# Designing a nanobody against a FaeA-like protein from Yersinia intermedia

The target is a FaeA-like family protein from Yersinia intermedia, or possibly one domain of it. Its site is a mostly helical surface, addressed here by a 120-residue nanobody. All structures and binding outcomes below come from computer prediction, with no laboratory measurement behind them.

Target sequence: MQKEAVKTARSERQVTQVYGVLSTLCAQRYGPDGEIPPQSAWPKTRDIADLCDISIYLSRQVLLTLVARCKVQVTPHSINNSLRWFIIENKGTVVQGE

Starting nanobody: QVQLQESGGGLVQAGGSLRLSCAASGSISNIVLMGWYRQAPGKEREFVAGIFPSGGTLYADSVKGRFTISRDNDTVYLQMNSLKPEDTAVYYCAARAFLNVKVLELKTYWGQGTQVTVSS

Predicted complex (target, then binder):
Amino acid sequence: MQKEAVKTARSERQVTQVYGVLSTLCAQRYGPDGEIPPQSAWPKTRDIADLCDISIYLSRQVLLTLVARCKVQVTPHSINNSLRWFIIENKGTVVQGE
Amino acid sequence: QVQLQESGGGLVQAGGSLRLSCAASGSISNIVLMGWYRQAPGKEREFVAGIFPSGGTLYADSVKGRFTISRDNDTVYLQMNSLKPEDTAVYYCAARAFLNVKVLELKTYWGQGTQVTVSS
Repeated sequence: MQKEAVKTARSERQVTQVYGVLSTLCAQRYGPDGEIPPQSAWPKTRDIADLCDISIYLSRQVLLTLVARCKVQVTPHSINNSLRWFIIENKGTVVQGE
Repeated sequence: QVQLQESGGGLVQAGGSLRLSCAASGSISNIVLMGWYRQAPGKEREFVAGIFPSGGTLYADSVKGRFTISRDNDTVYLQMNSLKPEDTAVYYCAARAFLNVKVLELKTYWGQGTQVTVSS
């Protein structure tokens, strides 16, 4: 049973807010050659919740919505008591090359 | 879409303080982060501090406890205390904003930069 208020927890405003925060946290975690860091260094659900000023439950619901949209990836299990999240970069395949 | 006007750089002796300002205009309802980056000669541009619409703040480890980011309406401030020669850099105001919210496309807008020089 969802105790968090909102059946509309995945409103577009909440989705954009959570994605913006996660994208910012991920940008700080790339290695020197742009490689994705080890999953143990990926942001936690609480990191997103705190910076968005929302509950952990709402943060998780919105992050899962973003996973369903193929914008975010999640670890298959908890690492140090939290699922971990990272953006899926659109590398952009340019049809006409450059 | 987003214009950034920044000021407040200068020359200061080590241990001193400076306050940077950055005013955002244009399509400001789509901004998800305002903040500061810096670039020292021969180095990559690095994140310094940011503030989210919620009021949540984020700092680079190298400046925690010395720098404070704050926001008043569409203007963001960076209070820089206990400045060190290592803080010498061009400081850029930055805004991350959605270019297309439908596909979650983000863009970073940059100010022109303001020089901060900390003499020993």

Residues are numbered sequentially along each chain, without an antibody numbering scheme. The site centers on the target's helical stretch from Thr16 to Gln28, with Leu51, Cys52 and Lys71 nearby. Every substitution is in the nanobody, and each mutant is built from, and compared with, the best design so far.

## 1. What do F52L and L58F do?

In CDR2, Phe52 packs against target Val21, Thr24 and Leu51, and Leu58 against target Leu25.

Prediction: The pair is predicted to be very harmful, leaving no reliable binding pose. Swapping ring and branched side chains keeps the surface hydrophobic, so shape may be the problem.

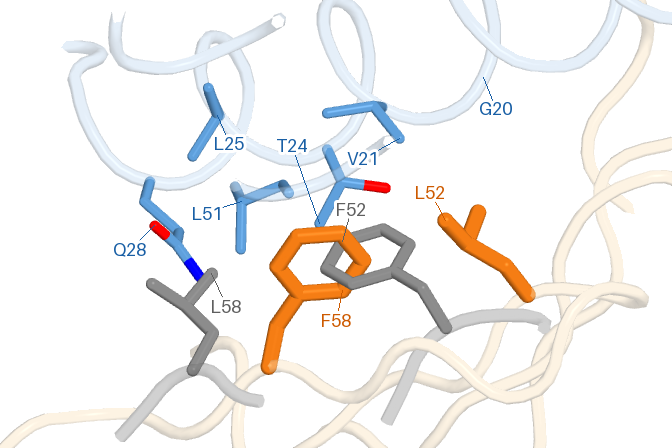
F52L and L58F beside target Val21, Thr24, Leu25 and Leu51, with old side chains gray, new ones orange and target residues blue. These views use one predicted model apiece and draw its polar contacts as dashes; the text goes by what most predictions agree on, which may be fewer bonds.

## 2. How does a mutant with L33P, F52Y and L106W fare?

Leu33 in CDR1 contacts target Thr24, Phe52 covers target Val21, Thr24 and Leu51, and Leu106 in CDR3 meets target Tyr19.

Prediction: Predicted affinity decreases sharply, and the docking becomes uncertain. Proline's backbone restriction, tyrosine's hydroxyl or tryptophan's bulk could each be responsible.

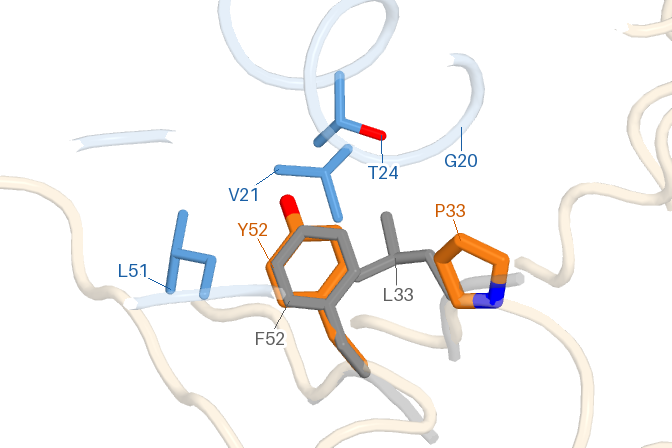
F52Y and L33P overlaid near target Gly20, Val21, Thr24 and Leu51.

## 3. What happens with L33Y alone?

Leu33 rests against target Thr24.

Prediction: The substitution is predicted to be helpful, and this mutant becomes the best design so far. Tyr33 still contacts Thr24, and the nanobody's Arg96 now packs there too. Nanobody Phe47 loses target Gln28, and Leu58 loses target Leu25. The broader ring may enclose Thr24 well enough to outweigh those losses.

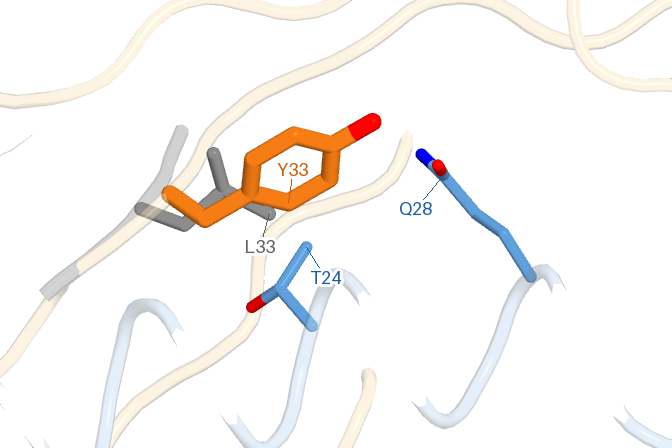
L33Y with target Thr24 and Gln28.

## 4. What is the effect of I28T?

The nanobody's Ile28, in CDR1, makes no lasting contact with the target.

Prediction: I28T is predicted to be harmless but brings no gain, so it is not kept. Threonine also stays clear of the target, which probably explains why the added polarity matters little.

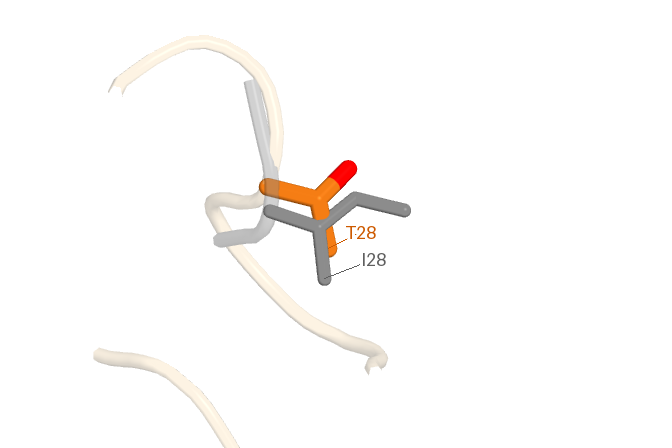
I28T, with no target residue near enough to draw.

## 5. What follows from V32R, F98T and V103Y?

Val32 lies against target Gly20, and Phe98 against target Thr16 and Tyr19. The backbone of Val103 hydrogen-bonds to target Lys71.

Prediction: Together these are predicted to be highly harmful, and no dependable complex emerges. A charge beside Gly20 and the loss of a packing ring are both plausible causes.

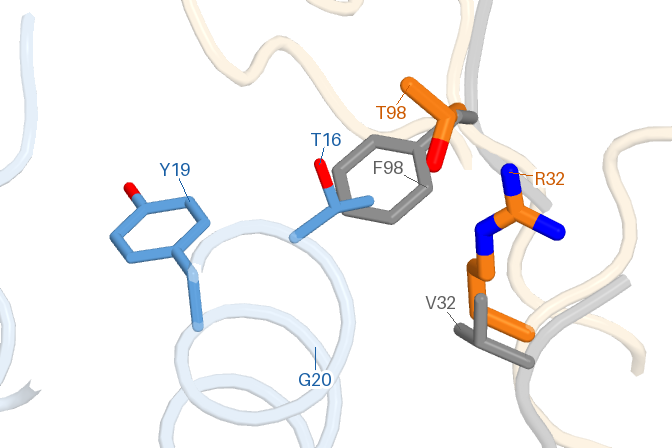
F98T and V32R near target Thr16, Tyr19 and Gly20.

## 6. What does F52V do by itself?

Phe52 spans target Val21, Thr24 and Leu51.

Prediction: There is a large decrease in predicted affinity. Val52 keeps Val21 and Leu51 but no longer reaches Thr24. Nanobody Phe47 and Leu58 regain target Gln28 and Leu25, respectively, without making up the loss. This single substitution suggests that the phenyl ring fills a space that valine cannot.

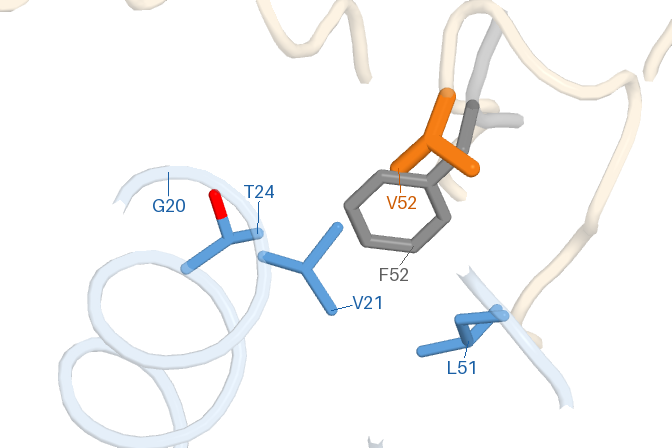
F52V among target Gly20, Val21, Thr24 and Leu51.

## 7. How do S54M, T57Y and F98H affect the design?

Ser54 hydrogen-bonds to the backbone of target Leu51 and contacts target Cys52. Thr57 only grazes Leu51, while Phe98 packs on target Thr16 and Tyr19.

Prediction: The combination is predicted to be severely harmful, with no trustworthy pose. Methionine lacks serine's hydroxyl and histidine is more polar than phenylalanine, so two contact areas may suffer at once.

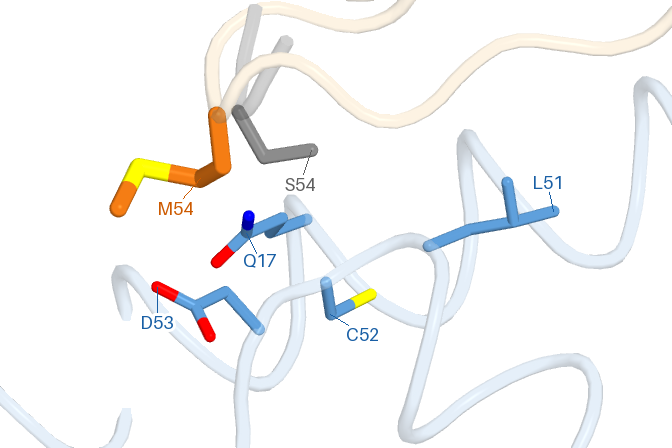
S54M near target Gln17, Leu51, Cys52 and Asp53.

## 8. What comes of F52I, L58I and V103R?

Phe52 contacts target Val21, Thr24 and Leu51, and Leu58 now rests on Leu51 too. Val103 bonds through its backbone to target Lys71.

Prediction: Predicted affinity decreases steeply, and the nanobody has no convincing placement. Given the result with valine, losing the ring at position 52 is a likely contributor.

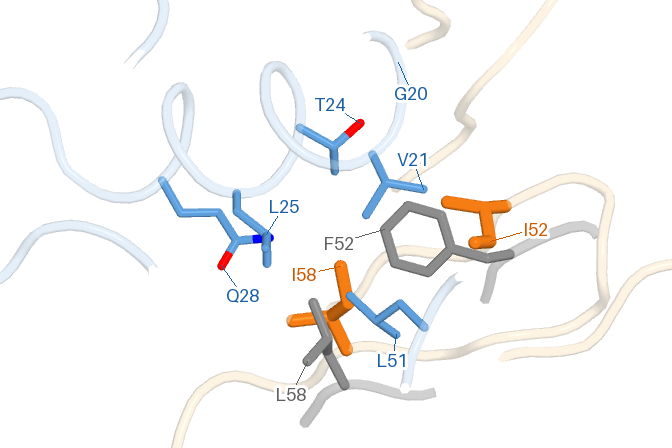
F52I and L58I near target Val21, Thr24, Leu25 and Leu51.

## 9. What if Y33R, L58A and R96L are combined?

Tyr33 touches target Thr24, and Leu58 touches target Leu51. Arg96 hydrogen-bonds to target Ser23 and Thr24 and also packs on the latter.

Prediction: This mutant is predicted to be very harmful and yields no reliable interface. Leucine cannot make arginine's side-chain hydrogen bonds, although the simultaneous loss of packing at 33 and 58 could matter as much.

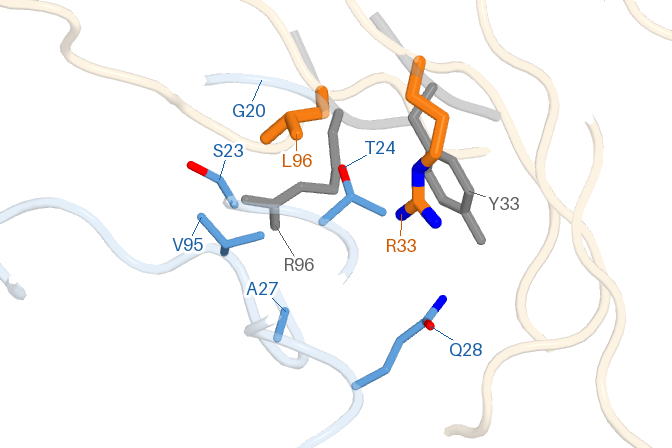
R96L and Y33R near target Ser23, Thr24, Ala27 and Gln28.

## 10. How do F52L and S54F act together?

Phe52 sits on target Val21, Thr24 and Leu51. Ser54 bonds to the Leu51 backbone and touches target Cys52.

Prediction: A large decrease in predicted affinity follows, and the pose is unresolved. A ring at 54 apparently cannot stand in for the one removed at 52, and it also costs the serine hydroxyl.

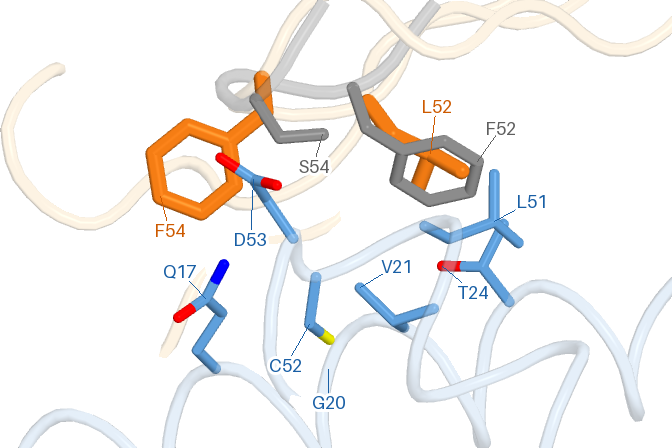
F52L and S54F near target Val21, Thr24, Leu51 and Cys52.

## 11. What is the result of F52R, F98N and V101T?

Phe52 packs on target Val21, Thr24 and Leu51, and Phe98 on target Thr16 and Tyr19. Val101 just brushes Thr16.

Prediction: The set is predicted to be strongly harmful, with no credible docking. Two rings give way to charged or polar groups, which probably suit these packing surfaces poorly.

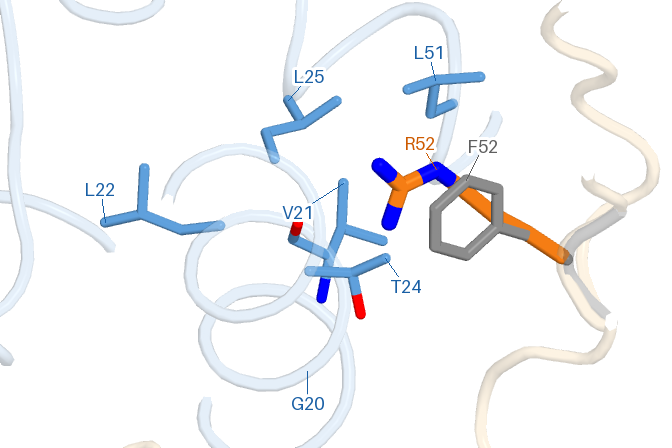
F52R overlaid near target Val21, Thr24, Leu25 and Leu51.

## 12. What do V103R and L106I change?

In CDR3, the Val103 backbone bonds to target Lys71, and Leu106 leans on target Tyr19.

Prediction: Predicted affinity increases, and both substitutions join the best design so far. Arg103 keeps the backbone bond and Ile106 keeps the Tyr19 contact, so the contacts do not explain the gain. Arginine is evidently acceptable here, which points to the CDR2 substitutions as the likelier trouble in mutant 8.

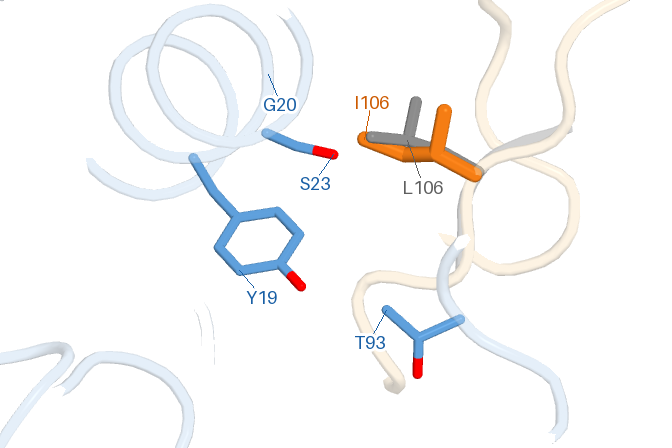
L106I near target Tyr19, Gly20 and Ser23.

## 13. How does the design respond to L58F and F98G?

Leu58 contacts target Leu51, and Phe98 contacts target Thr16 and Tyr19.

Prediction: The two are predicted to be very harmful, and the binding mode is left uncertain. Glycine removes a whole packing side chain and may loosen CDR3, while phenylalanine at 58 could crowd its neighbors.

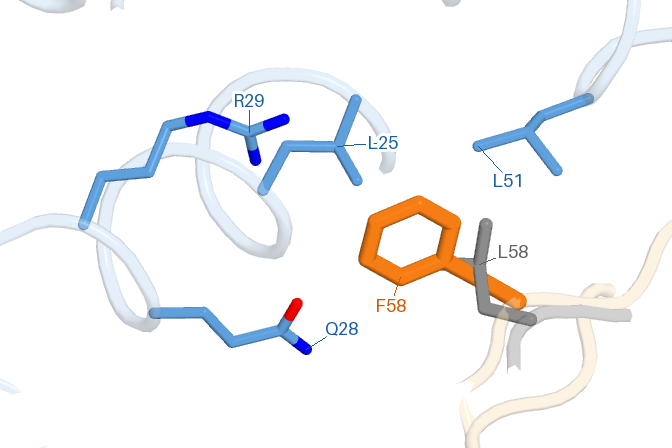
L58F near target Leu25, Gln28, Arg29 and Leu51.

## 14. What happens with Y33K and Y109W?

Tyr33 packs on target Thr24, whereas Tyr109 in CDR3 has no persistent target contact.

Prediction: Predicted affinity decreases greatly. The nanobody shifts, neither new residue holds a contact, and Arg103 loses its backbone bond to target Lys71. Y33K is the likelier cause because it replaces an interface ring with a flexible charge, though it is not tested alone.

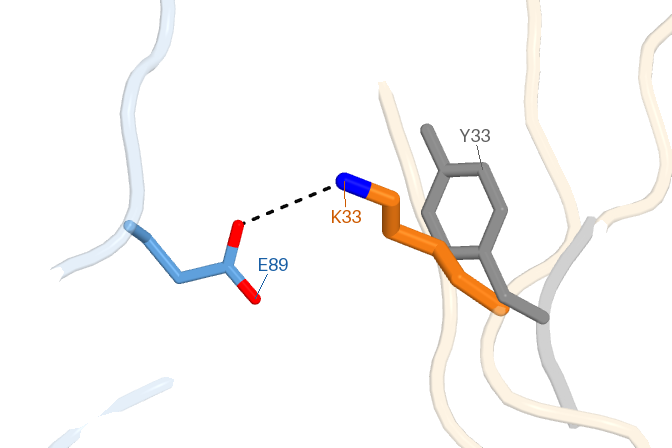
Y33K in an overlay with target Glu89.

## 15. What do Y33L, L58A and F98I bring?

Tyr33 meets target Thr24, Leu58 meets target Leu51, and Phe98 meets target Thr16 and Tyr19.

Prediction: Shrinking all three is predicted to be highly harmful, leaving no dependable pose. The starting design docks with Leu33, so that reversion alone seems insufficient as an explanation. Reduced packing at 58 or 98 probably contributes.

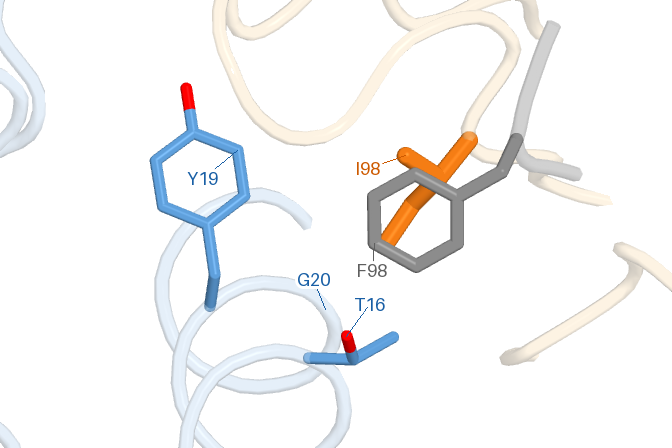
F98I overlaid near target Thr16, Tyr19 and Gly20.

## 16. How does N30G fare?

Asn30 in CDR1 has no regular contact with the target.

Prediction: Predicted affinity is essentially unchanged, and the substitution is not carried forward. Gly30 makes no steady contact either, suggesting that this side chain contributes little to the interface.

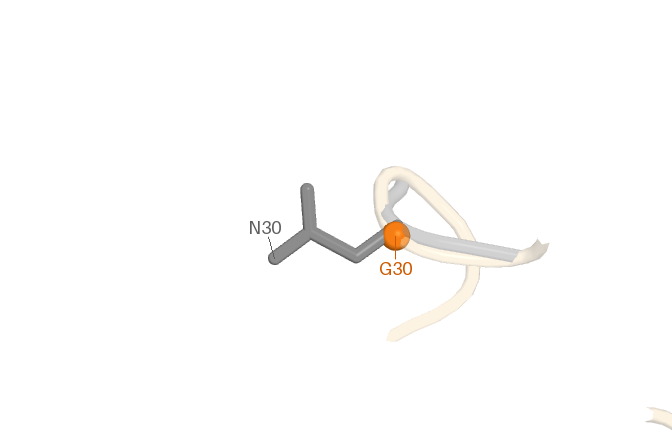
N30G, with no target residue within drawing range.

## 17. What follows from V32Y, F98N and L104F?

Val32 touches target Gly20, Phe98 touches target Thr16 and Tyr19, and Leu104 touches target Tyr19 and Lys71.

Prediction: The decrease in predicted affinity is large. Tyr32 packs on Gly20 and hydrogen-bonds to its backbone and to target Thr24, while Phe104 adds target Val15 and Leu66. However, Asn98 only skims Thr16, and Arg103 loses its bond to Lys71. These losses may outweigh the new contacts.

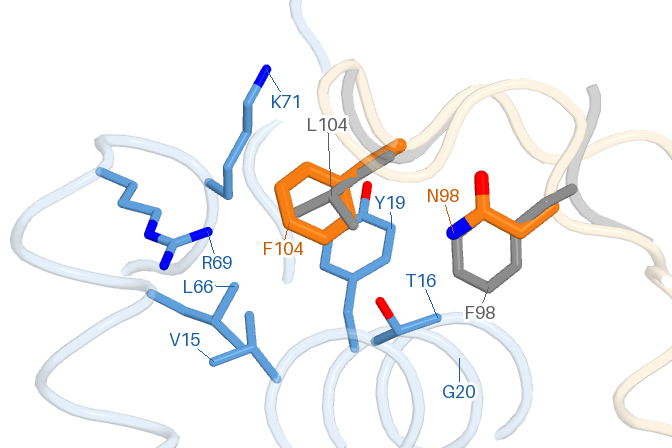
L104F and F98N near target Val15, Thr16, Tyr19, Leu66 and Lys71.

## 18. What is the effect of S54A, L104R and Y109W?

Ser54 bonds to the target's Leu51 backbone and contacts its Cys52. Leu104 packs on target Tyr19 and Lys71, and Tyr109 makes no steady contact.

Prediction: This trio is predicted to be severely harmful, with no reliable complex. Alanine gives up the hydroxyl, and arginine could be repelled by Lys71, so either might account for it.

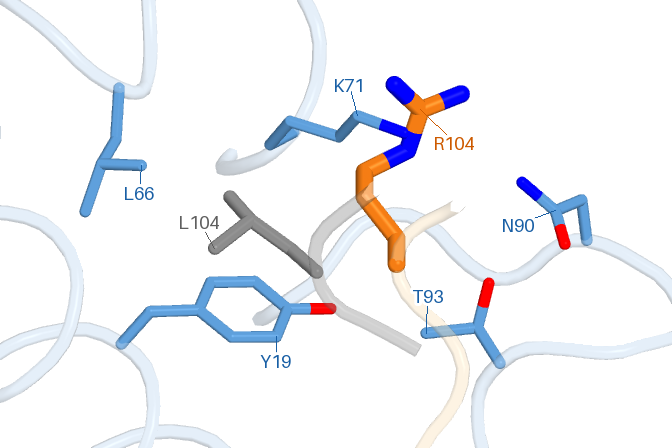
L104R overlaid near target Tyr19, Leu66 and Lys71.

## 19. What do V32F, L99T and K102A do?

Val32 lies on target Gly20. Leu99 and Lys102, in CDR3, have no lasting target contacts.

Prediction: The combination is predicted to be helpful, and all three are kept. Phe32 stays on Gly20, Thr99 and Ala102 remain out of contact, and Leu58 regains target Leu25. Glycine has no side chain, so a flat ring may lie well against the helix there, but the credit cannot be assigned to one substitution.

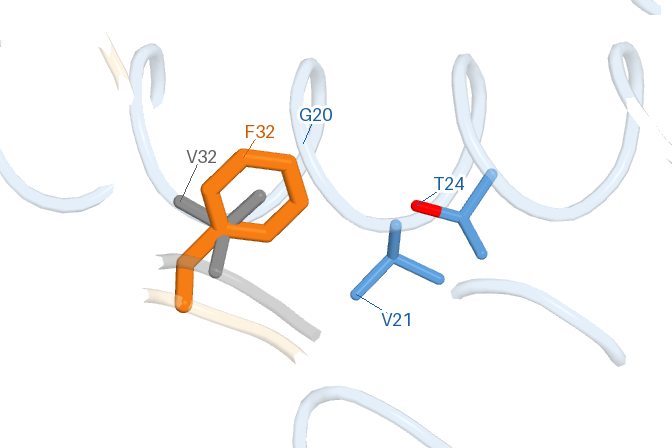
V32F with target Gly20, Val21 and Thr24.

## What does this target want from a binder?

The best design overall carries V32F, L33Y, L99T, K102A, V103R and L106I. Its predicted affinity is far higher than that of the start, and its interface is modelled with confidence.

Final nanobody: QVQLQESGGGLVQAGGSLRLSCAASGSISNIFYMGWYRQAPGKEREFVAGIFPSGGTLYADSVKGRFTISRDNDTVYLQMNSLKPEDTAVYYCAARAFTNVARLEIKTYWGQGTQVTVSS

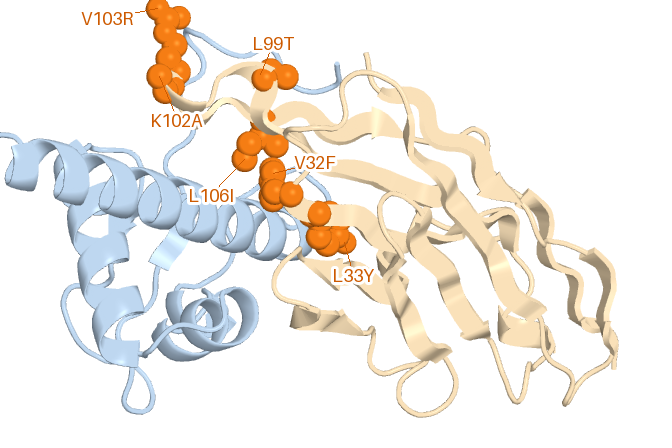
The final complex, with the target pale blue, the nanobody pale orange and side chains that differ from the start as orange spheres.

The predictions favor aromatic side chains along the target's helix: Phe98 on Thr16, Tyr19 and Gly20, Phe32 on Gly20, Tyr33 on Thr24, and Phe52 across Val21, Thr24 and Leu51. Single substitutions support Tyr33 and Phe52 directly, while the case for the other two rests on combined mutants.

Around these rings, the favored design uses aliphatic packing, with Leu58 on target Leu25 and Leu51, Leu104 on target Tyr19 and Lys71, and Ile106 on Tyr19. Framework Phe47 adds a contact with target Gln28. Hydrogen bonds run from Arg96 to target Ser23 and Thr24, from the small, polar Ser54 to the target's Leu51 backbone, and from the backbone at 103, whether valine or arginine, to Lys71.

The predictions argue most clearly against shrinking Phe52. Every mutant that replaces Ser54, Leu58, Arg96 or Phe98, or puts a positive charge at 32, 33, 52 or 104, also fares much worse, though always with other substitutions present. Nanobody positions 28 and 30 tolerate the substitutions tried but offer no predicted gain.